Side-chain changes in a minibinder against prostaglandin E synthase 3

An arginine on a loop of prostaglandin E synthase 3 meets the starting binder through packing, a hydrogen bond and a salt bridge all at once. The site also offers a nonpolar patch of proline, valine, phenylalanine and tryptophan. The binder is a helical protein of 68 residues.

Target sequence: MQPASAKWYDRRDYVFIEFCVEDSKDVNVNFEKSKLTFSCLGGSDNFKHLNEIDLFQYIDPNDSKHKRTDRSILCCLRKGESGQSWPRLTKERAKLNWLSVDFNNWKDWEDDSDEDMSNFDRFSEDSPDSDDEKMPDLE

Starting binder: PPRLYNLYEQIEDLLDQFSDRELRRAAEEVLRRYGANGYAFTAEQADRAMIDLFRRLKRVYDRLKRAQ

In silico complex, binder last:
Amino acid sequence: MQPASAKWYDRRDYVFIEFCVEDSKDVNVNFEKSKLTFSCLGGSDNFKHLNEIDLFQYIDPNDSKHKRTDRSILCCLRKGESGQSWPRLTKERAKLNWLSVDFNNWKDWEDDSDEDMSNFDRFSEDSPDSDDEKMPDLE
Amino acid sequence: PPRLYNLYEQIEDLLDQFSDRELRRAAEEVLRRYGANGYAFTAEQADRAMIDLFRRLKRVYDRLKRAQ
Repeated sequence: MQPASAKWYDRRDYVFIEFCVEDSKDVNVNFEKSKLTFSCLGGSDNFKHLNEIDLFQYIDPNDSKHKRTDRSILCCLRKGESGQSWPRLTKERAKLNWLSVDFNNWKDWEDDSDEDMSNFDRFSEDSPDSDDEKMPDLE
Repeated sequence: PPRLYNLYEQIEDLLDQFSDRELRRAAEEVLRRYGANGYAFTAEQADRAMIDLFRRLKRVYDRLKRAQ
């Protein structure tokens, strides 16, 4: 088994990680205070994926969640200390060839009051757990 | 002697995302401003350089994407 390709981006209150596995099955995401563990089976070949991520800073596991679609699995990690910019996803300064920054979604959030959960809202017709909106005004 | 933090190694995956020569050049310009030729002298400098790099590269990325 091998790690799935993933991309991530930083926000004021959250860190988002997208695991790029199409038609995934048996998805398991375990949030811990300083660790995220992801596993699944690839859709067409049942190829086994496992990613273990020691996080840069603490998160709140009880307020972190994920959403599966046919294209990927999006994880939303609630920062333990909001307003802290993450220079990397991981605790260690290590090159991970499966991990990259999601530059399309990255923002300098100090210039923007957007709702960090908006990506979940745009996928909400398939998942009710993205309806716990307490976000400020978008855009 | 102080530990040097090689900023190129820390952003190598980010640089691999950019096939565009202008974006890669912008990353190298930011890195030249932090230490000698892409190195930082403290962990705090390295972390700040990475955040500044994200900001600068996002600006260039958005401009190029708009021009396509």

That arginine is target R93, which joins target R88 in pairing with binder D47. The binder's helix 3 carries D47 and runs on across target P87, V101, F103 and W106, while helix 1 lies against target R93, S100, V101 and F103. All structures and binding effects here are computed, and only experiments could confirm them. Each variant is built on and compared with the template, meaning the best design so far.

1. Q10L and D13Y change helix 1, where Q10 rests against target R93 and D13 only grazes target K95, L96, L99 and S100. The variant scores below the template and is dropped. In a shifted pose, Y13 lies against target R93 and A94, binder D16 pairs with target K95, and binder F18 reaches target V101. L10 has no lasting contact, however, and binder L14 leaves target F103, losses that may outweigh the gains.

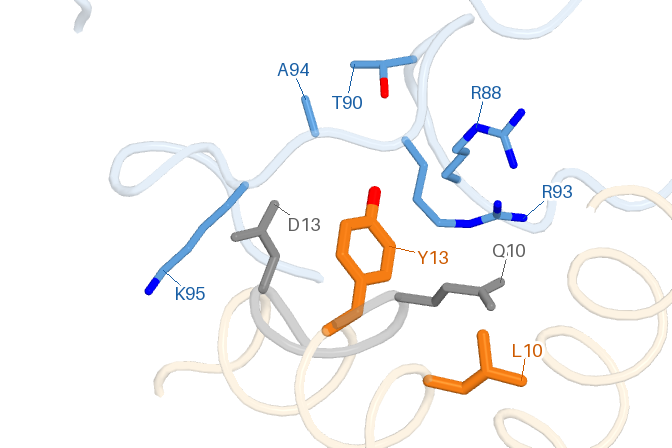
Q10L and D13Y near target R93, A94 and K95, with old side chains in gray overlaid on the new pose, new ones in orange and target residues in blue. Only one of the repeated predictions is pictured each time, with dashes for its possible hydrogen bonds; the text counts only contacts that most of the models share.

2. E12F replaces a glutamate that brushes target K95, and D47N replaces the aspartate that sits on target P87 and bridges to R88 and R93. Together they are predicted to be very harmful. No reliable bound pose emerges. Asparagine has aspartate's shape without its charge, so lost pairing with the arginines is a likely cause, though E12F may contribute.

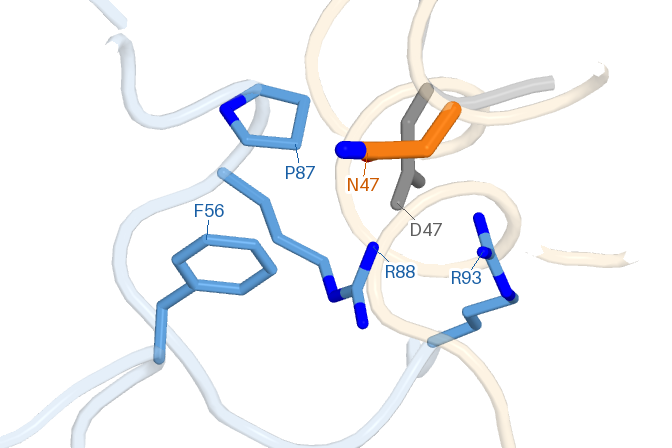
D47N overlaid on the template's pose, beside target P87, R88 and R93.

3. D13E lengthens a side chain at the fringe of target K95, while D47G removes the one paired with target R88 and R93. This variant scores far below the template and cannot be placed on the target with confidence. Glycine offers no charge and tends to loosen a helix, either of which could matter, but the changes are not separated.

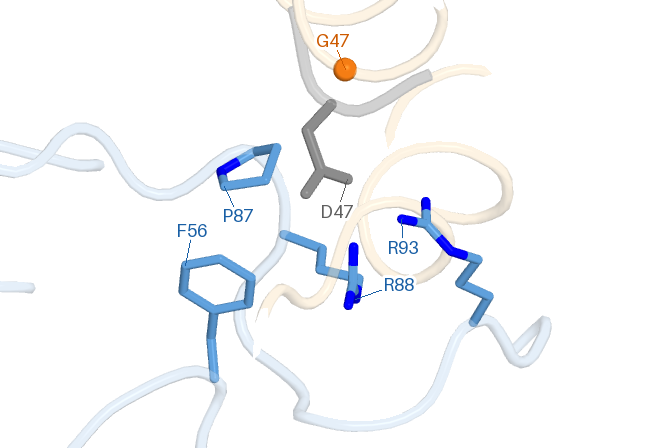
D47G on the template's pose, with target F56, P87, R88 and R93.

4. I51H alters a helix 3 residue lying against target S85 and P87. The change is predicted to be strongly harmful by itself, and the binding pose becomes uncertain. A flat, polar histidine probably covers the proline ring less well than isoleucine's branched hydrocarbon does.

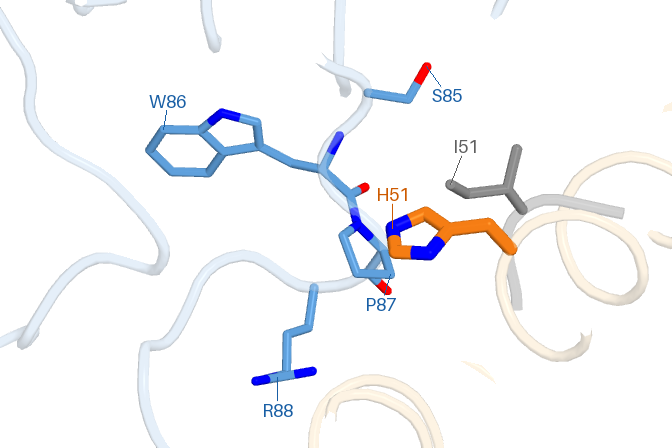
I51H on the template's pose, near target S85, W86 and P87.

5. D13F and L15R come next. D13 skims the target around K95, and L15 has no lasting target contact. The pair scores above the template and is carried forward. F13 settles against target K95, L96 and N97, and the pose shifts so that binder R48 and R55 form salt bridges with target E110. R15 stays off the target, which makes the new ring's packing the more visible explanation, although the added net positive charge could also help.

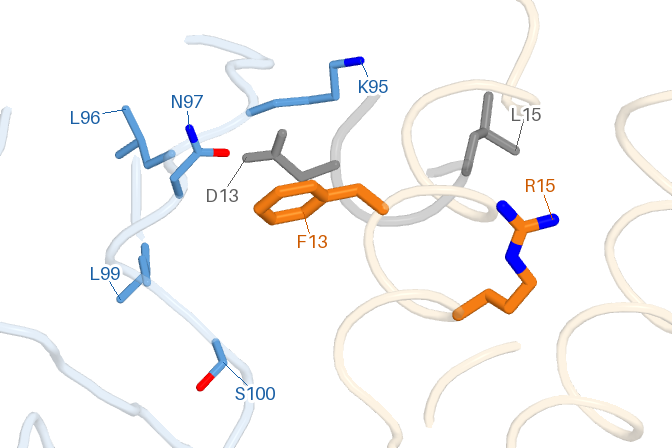
D13F and L15R, with target K95, L96 and N97.

6. Q10L is now tried alone, in a template where Q10 only brushes target R93. It is predicted to be helpful and joins the template. L10 makes similarly faint contact, but the pose moves: binder F13 trades target L96 and N97 for R93 and A94, and binder D16 pairs with target K95. The benefit therefore seems indirect. Variant 1 makes similar gains but gives up the contact between binder L14 and target F103, which survives here.

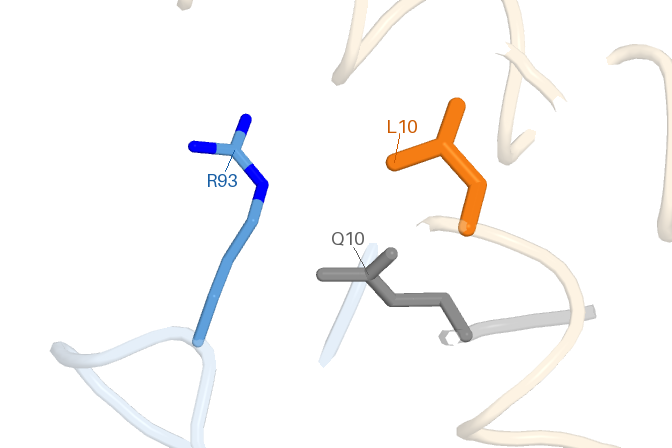
Q10L beside target R93.

7. R55F replaces a helix 3 arginine that forms salt bridges with target D108 and E110. The result scores far below the template, with no dependable pose. A phenyl ring cannot complement these acidic residues, which suggests that this end of the site needs a positive partner.

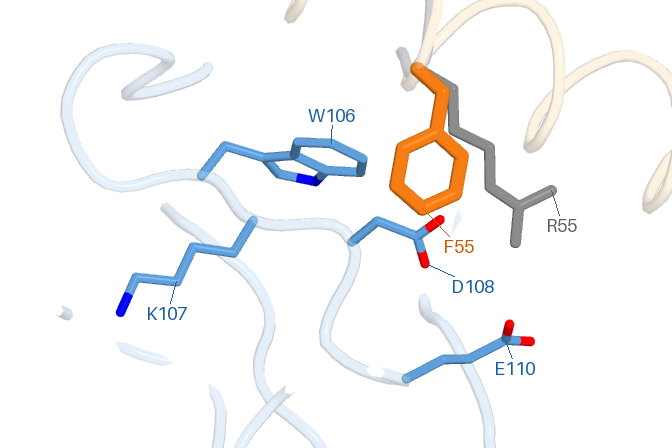
R55F on the template's pose, near target W106, D108 and E110.

8. L14V and Q17N shorten two helix 1 side chains. L14 touches target F103, while Q17 lies along target S100, V101 and F103 and hydrogen-bonds to the V101 backbone. The combination is predicted to be very harmful. V14 loses steady contact, N17 retains only target S100, and binder F13 slips off target R93 and A94 as the pose shifts. The shorter side chains probably lack the reach, and a new hydrogen bond from binder Y61 to target N104 does not compensate.

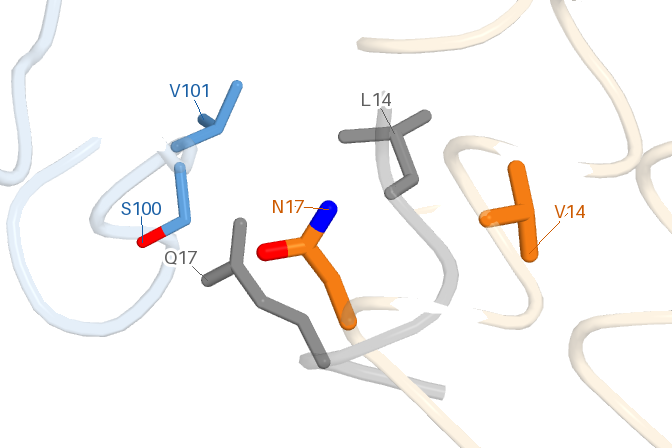
L14V and Q17N near target S100 and V101, with the old binder overlaid on the new pose.

9. L14V alone trims the leucine that meets target F103. It too scores far below the template. V14 has no steady partner, and in the altered pose the unchanged binder Q17 loses target S100 and V101, including the backbone hydrogen bond. Binder D16 gains packing against target K95 and binder Y61 bonds to target N104, but not to sufficient effect. Leucine appears both to cover F103 and to hold helix 1 where Q17 can engage.

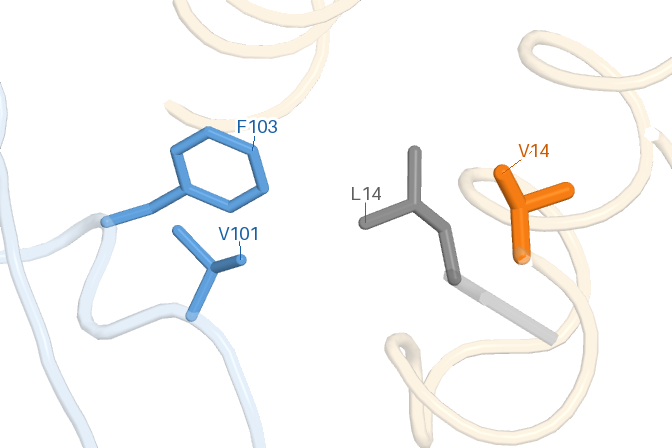
L14V with target V101 and F103.

10. A26V in helix 2 and L53I in helix 3 change residues that have no regular contact with the target. The variant scores above the template and replaces it. Neither new side chain engages the target, and binder Q17 loses its packing against target V101 while keeping the hydrogen bond. The contacts do not explain the gain; better packing within the binder is one possibility.

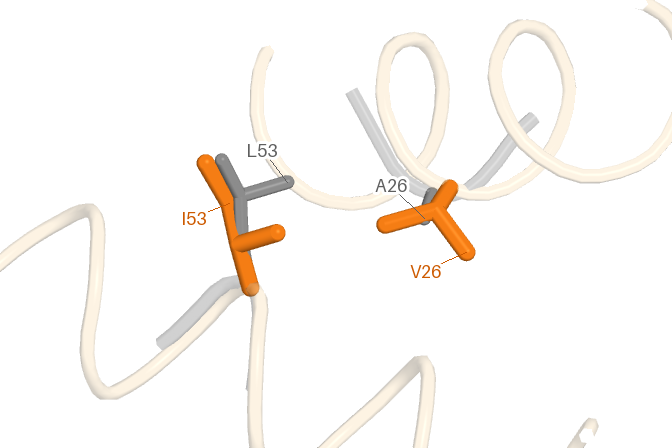
A26V and L53I, with no target residue near enough to be drawn.

11. F13Y and F54W enlarge two aromatic residues. F13 covers target R93, A94 and K95, and F54 nestles among target W8, P87, V101, F103 and W106. The predicted harm is large. The pose shifts, leaving Y13 with only target K95, while W54 loses target W8 and hydrogen-bonds to the P87 backbone. Binder Q17 leaves target S100, and binder Y61 bonds to target N104. Tryptophan may be too bulky for this pocket, though the tyrosine could share the blame.

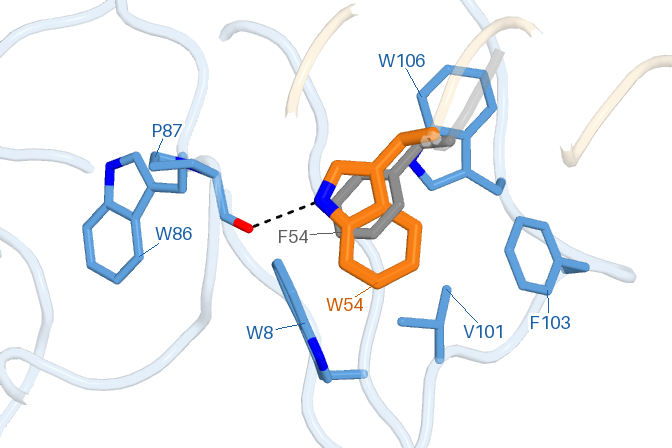
F54W among target W8, P87, V101, F103 and W106.

12. Y5R replaces a loop tyrosine resting on target R93, and F54W again changes the ring in the nonpolar pocket. This pair scores far below the template and yields no trustworthy pose. Repulsion between binder R5 and target R93 is plausible, as is crowding by W54, but neither is isolated.

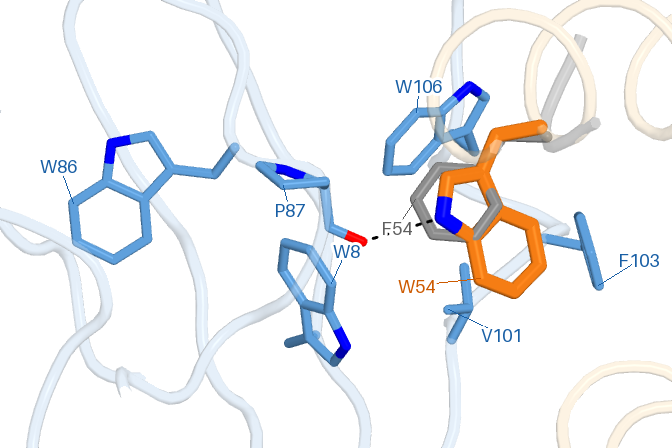
F54W with target W86, P87, F103 and W106.

13. E12H changes the glutamate at the edge of target K95, and D47N changes the partner of target R88 and R93. The changes are predicted to be severely harmful, leaving the binder's placement unresolved. Variants 2, 3 and 13 have different accompanying changes but all remove the charge at binder position 47, which points to that loss as the common cause.

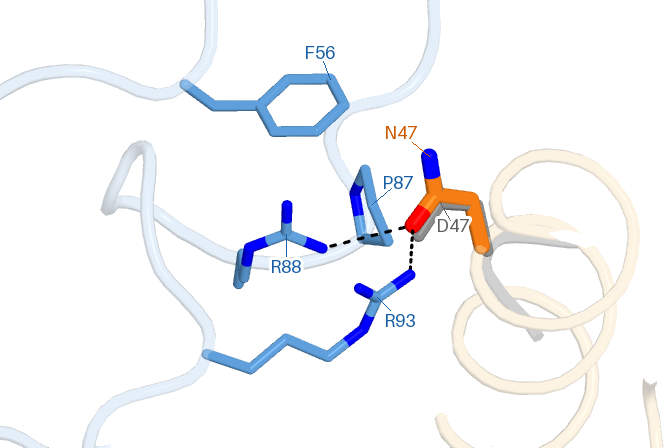
D47N near target P87, R88 and R93.

14. F54D puts aspartate in place of the ring surrounded by target W8, P87, V101, F103 and W106. The variant scores far below the template, and no clear pose is found. It likely suffers both from leaving the pocket unfilled and from bringing a charge into nonpolar surroundings.

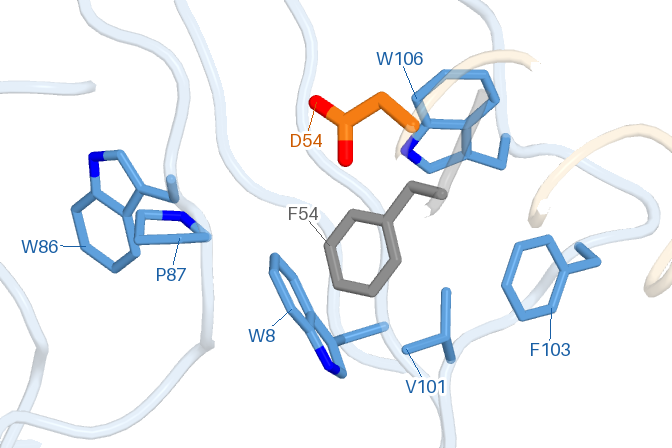
F54D on the template's pose, among target W8, P87, V101, F103 and W106.

15. F13W changes the ring lying across target R93, A94 and K95, and R15E reverses a charge that has no steady target partner. The pair is predicted to be harmful. W13 keeps target K95 and reaches V101 but gives up R93 and A94, while E15 remains away from the target. The larger ring may fit this loop less well, or the charge reversal may act indirectly.

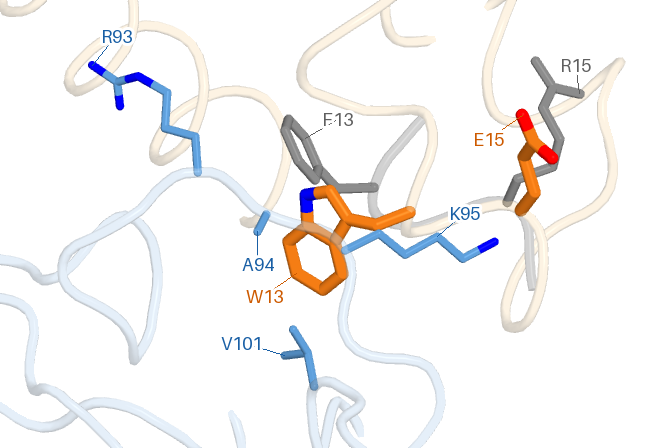
F13W and R15E, with target R93, A94, K95 and V101.

16. Q17H replaces the glutamine that touches target S100 and bonds to the V101 backbone, and A46D replaces an alanine just grazing target R93. The outcome is a score far below the template's, without a credible pose. Histidine may not reproduce glutamine's hydrogen-bond geometry, and an aspartate beside binder D47 may disturb its salt bridges. Either could be responsible.

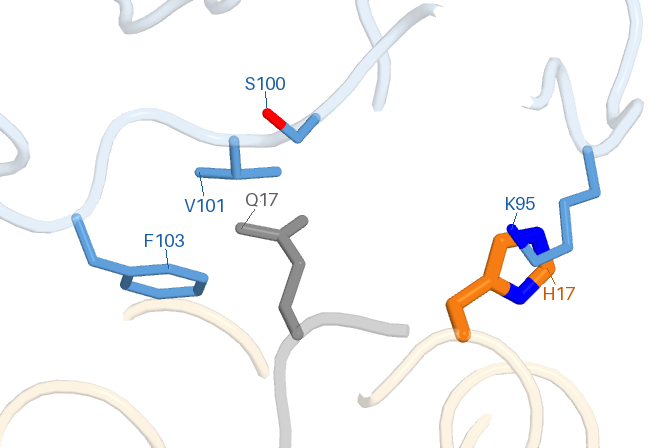
Q17H on the template's pose, near target S100, V101 and F103.

17. L7I exchanges isomers at a helix 1 position with no persistent target contact. The change is predicted to be harmless, scoring about level with the template, and is not adopted. I7 also stays off the target, consistent with a position that tolerates a similar nonpolar side chain.

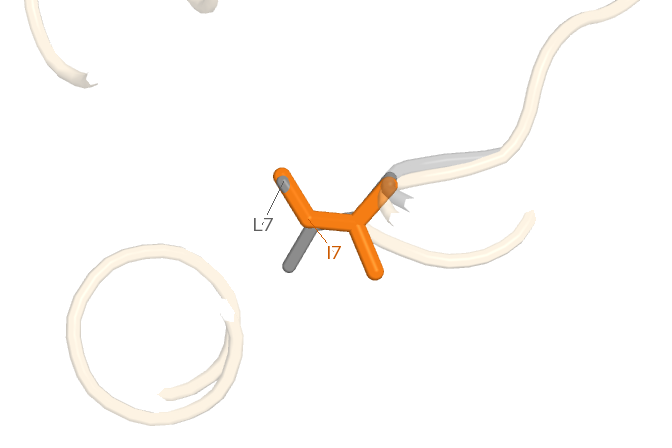
L7I, with no target residue close enough to show.

18. M50E and K65M change helix 3, where M50 leans on target P87 and K65 hydrogen-bonds to target N104. The variant scores far below the template. E50 keeps target P87 and adds a salt bridge to R93, but M65 has no lasting contact and binder F13 loses target K95. The new ion pair may not repay the cost of partly burying a charge, and the lost hydrogen bond may matter as well.

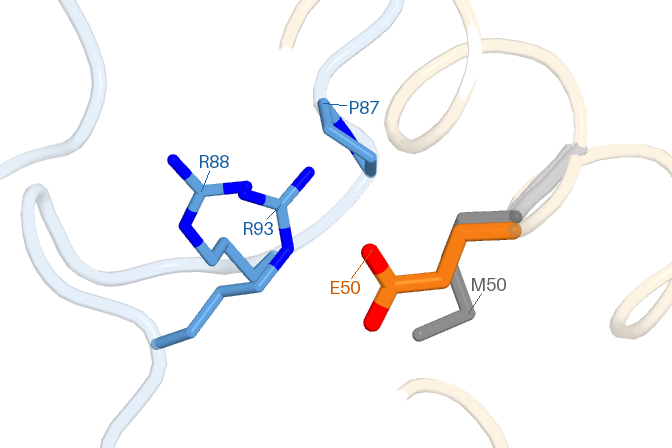
M50E near target P87, R88 and R93, with the old binder overlaid on the new pose.

The best design is variant 10, which carries Q10L, D13F, L15R, A26V and L53I. It scores far above the starting binder, and its interface is predicted with confidence.

Final binder: PPRLYNLYELIEFLRDQFSDRELRRVAEEVLRRYGANGYAFTAEQADRAMIDIFRRLKRVYDRLKRAQ

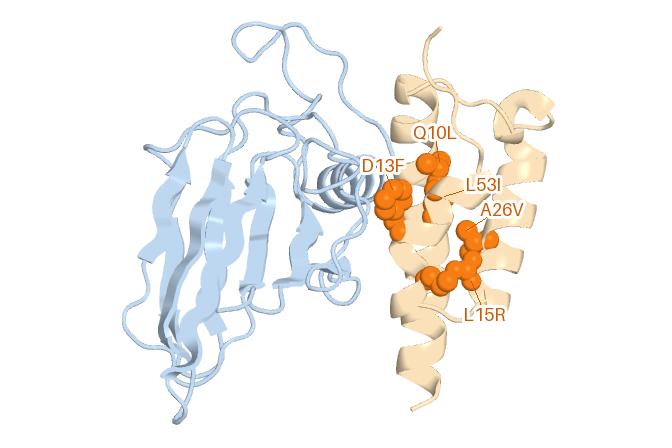
The whole final complex, with the target in pale blue, the binder in pale orange and side chains that differ from the start as orange spheres.

For this target, the predictions favor a nonpolar center on helix 3 flanked by complementary charges. Binder position 54 suits phenylalanine, set among target W8, P87, V101, F103 and W106, and position 51 suits an aliphatic side chain over target P87. On one side, binder D47 supplies a negative charge for target R88 and R93; on the other, binder R55 supplies a positive one for target D108. Binder F18, L57, K58 and Y61 complete the modelled cover of target F103, N104 and W106, although no variant tests them.

On helix 1, the predictions favor leucine at 14 to reach target F103 and glutamine at 17 to bond with the target's V101 backbone. They also favor leucine at 10 alongside phenylalanine at 13, whose ring lies on the target loop from R93 to K95.

The clearest things to avoid are histidine at binder position 51, an acid at 54, an aromatic in place of R55 and a shorter side chain at 14, each predicted to be very harmful alone. Paired changes also argue, less directly, against neutralizing D47, enlarging F13 or F54, replacing Q17, and combining an acid at 50 with the loss of K65. An added salt bridge or hydrogen bond is no assurance of better predicted binding when established contacts are lost along the way.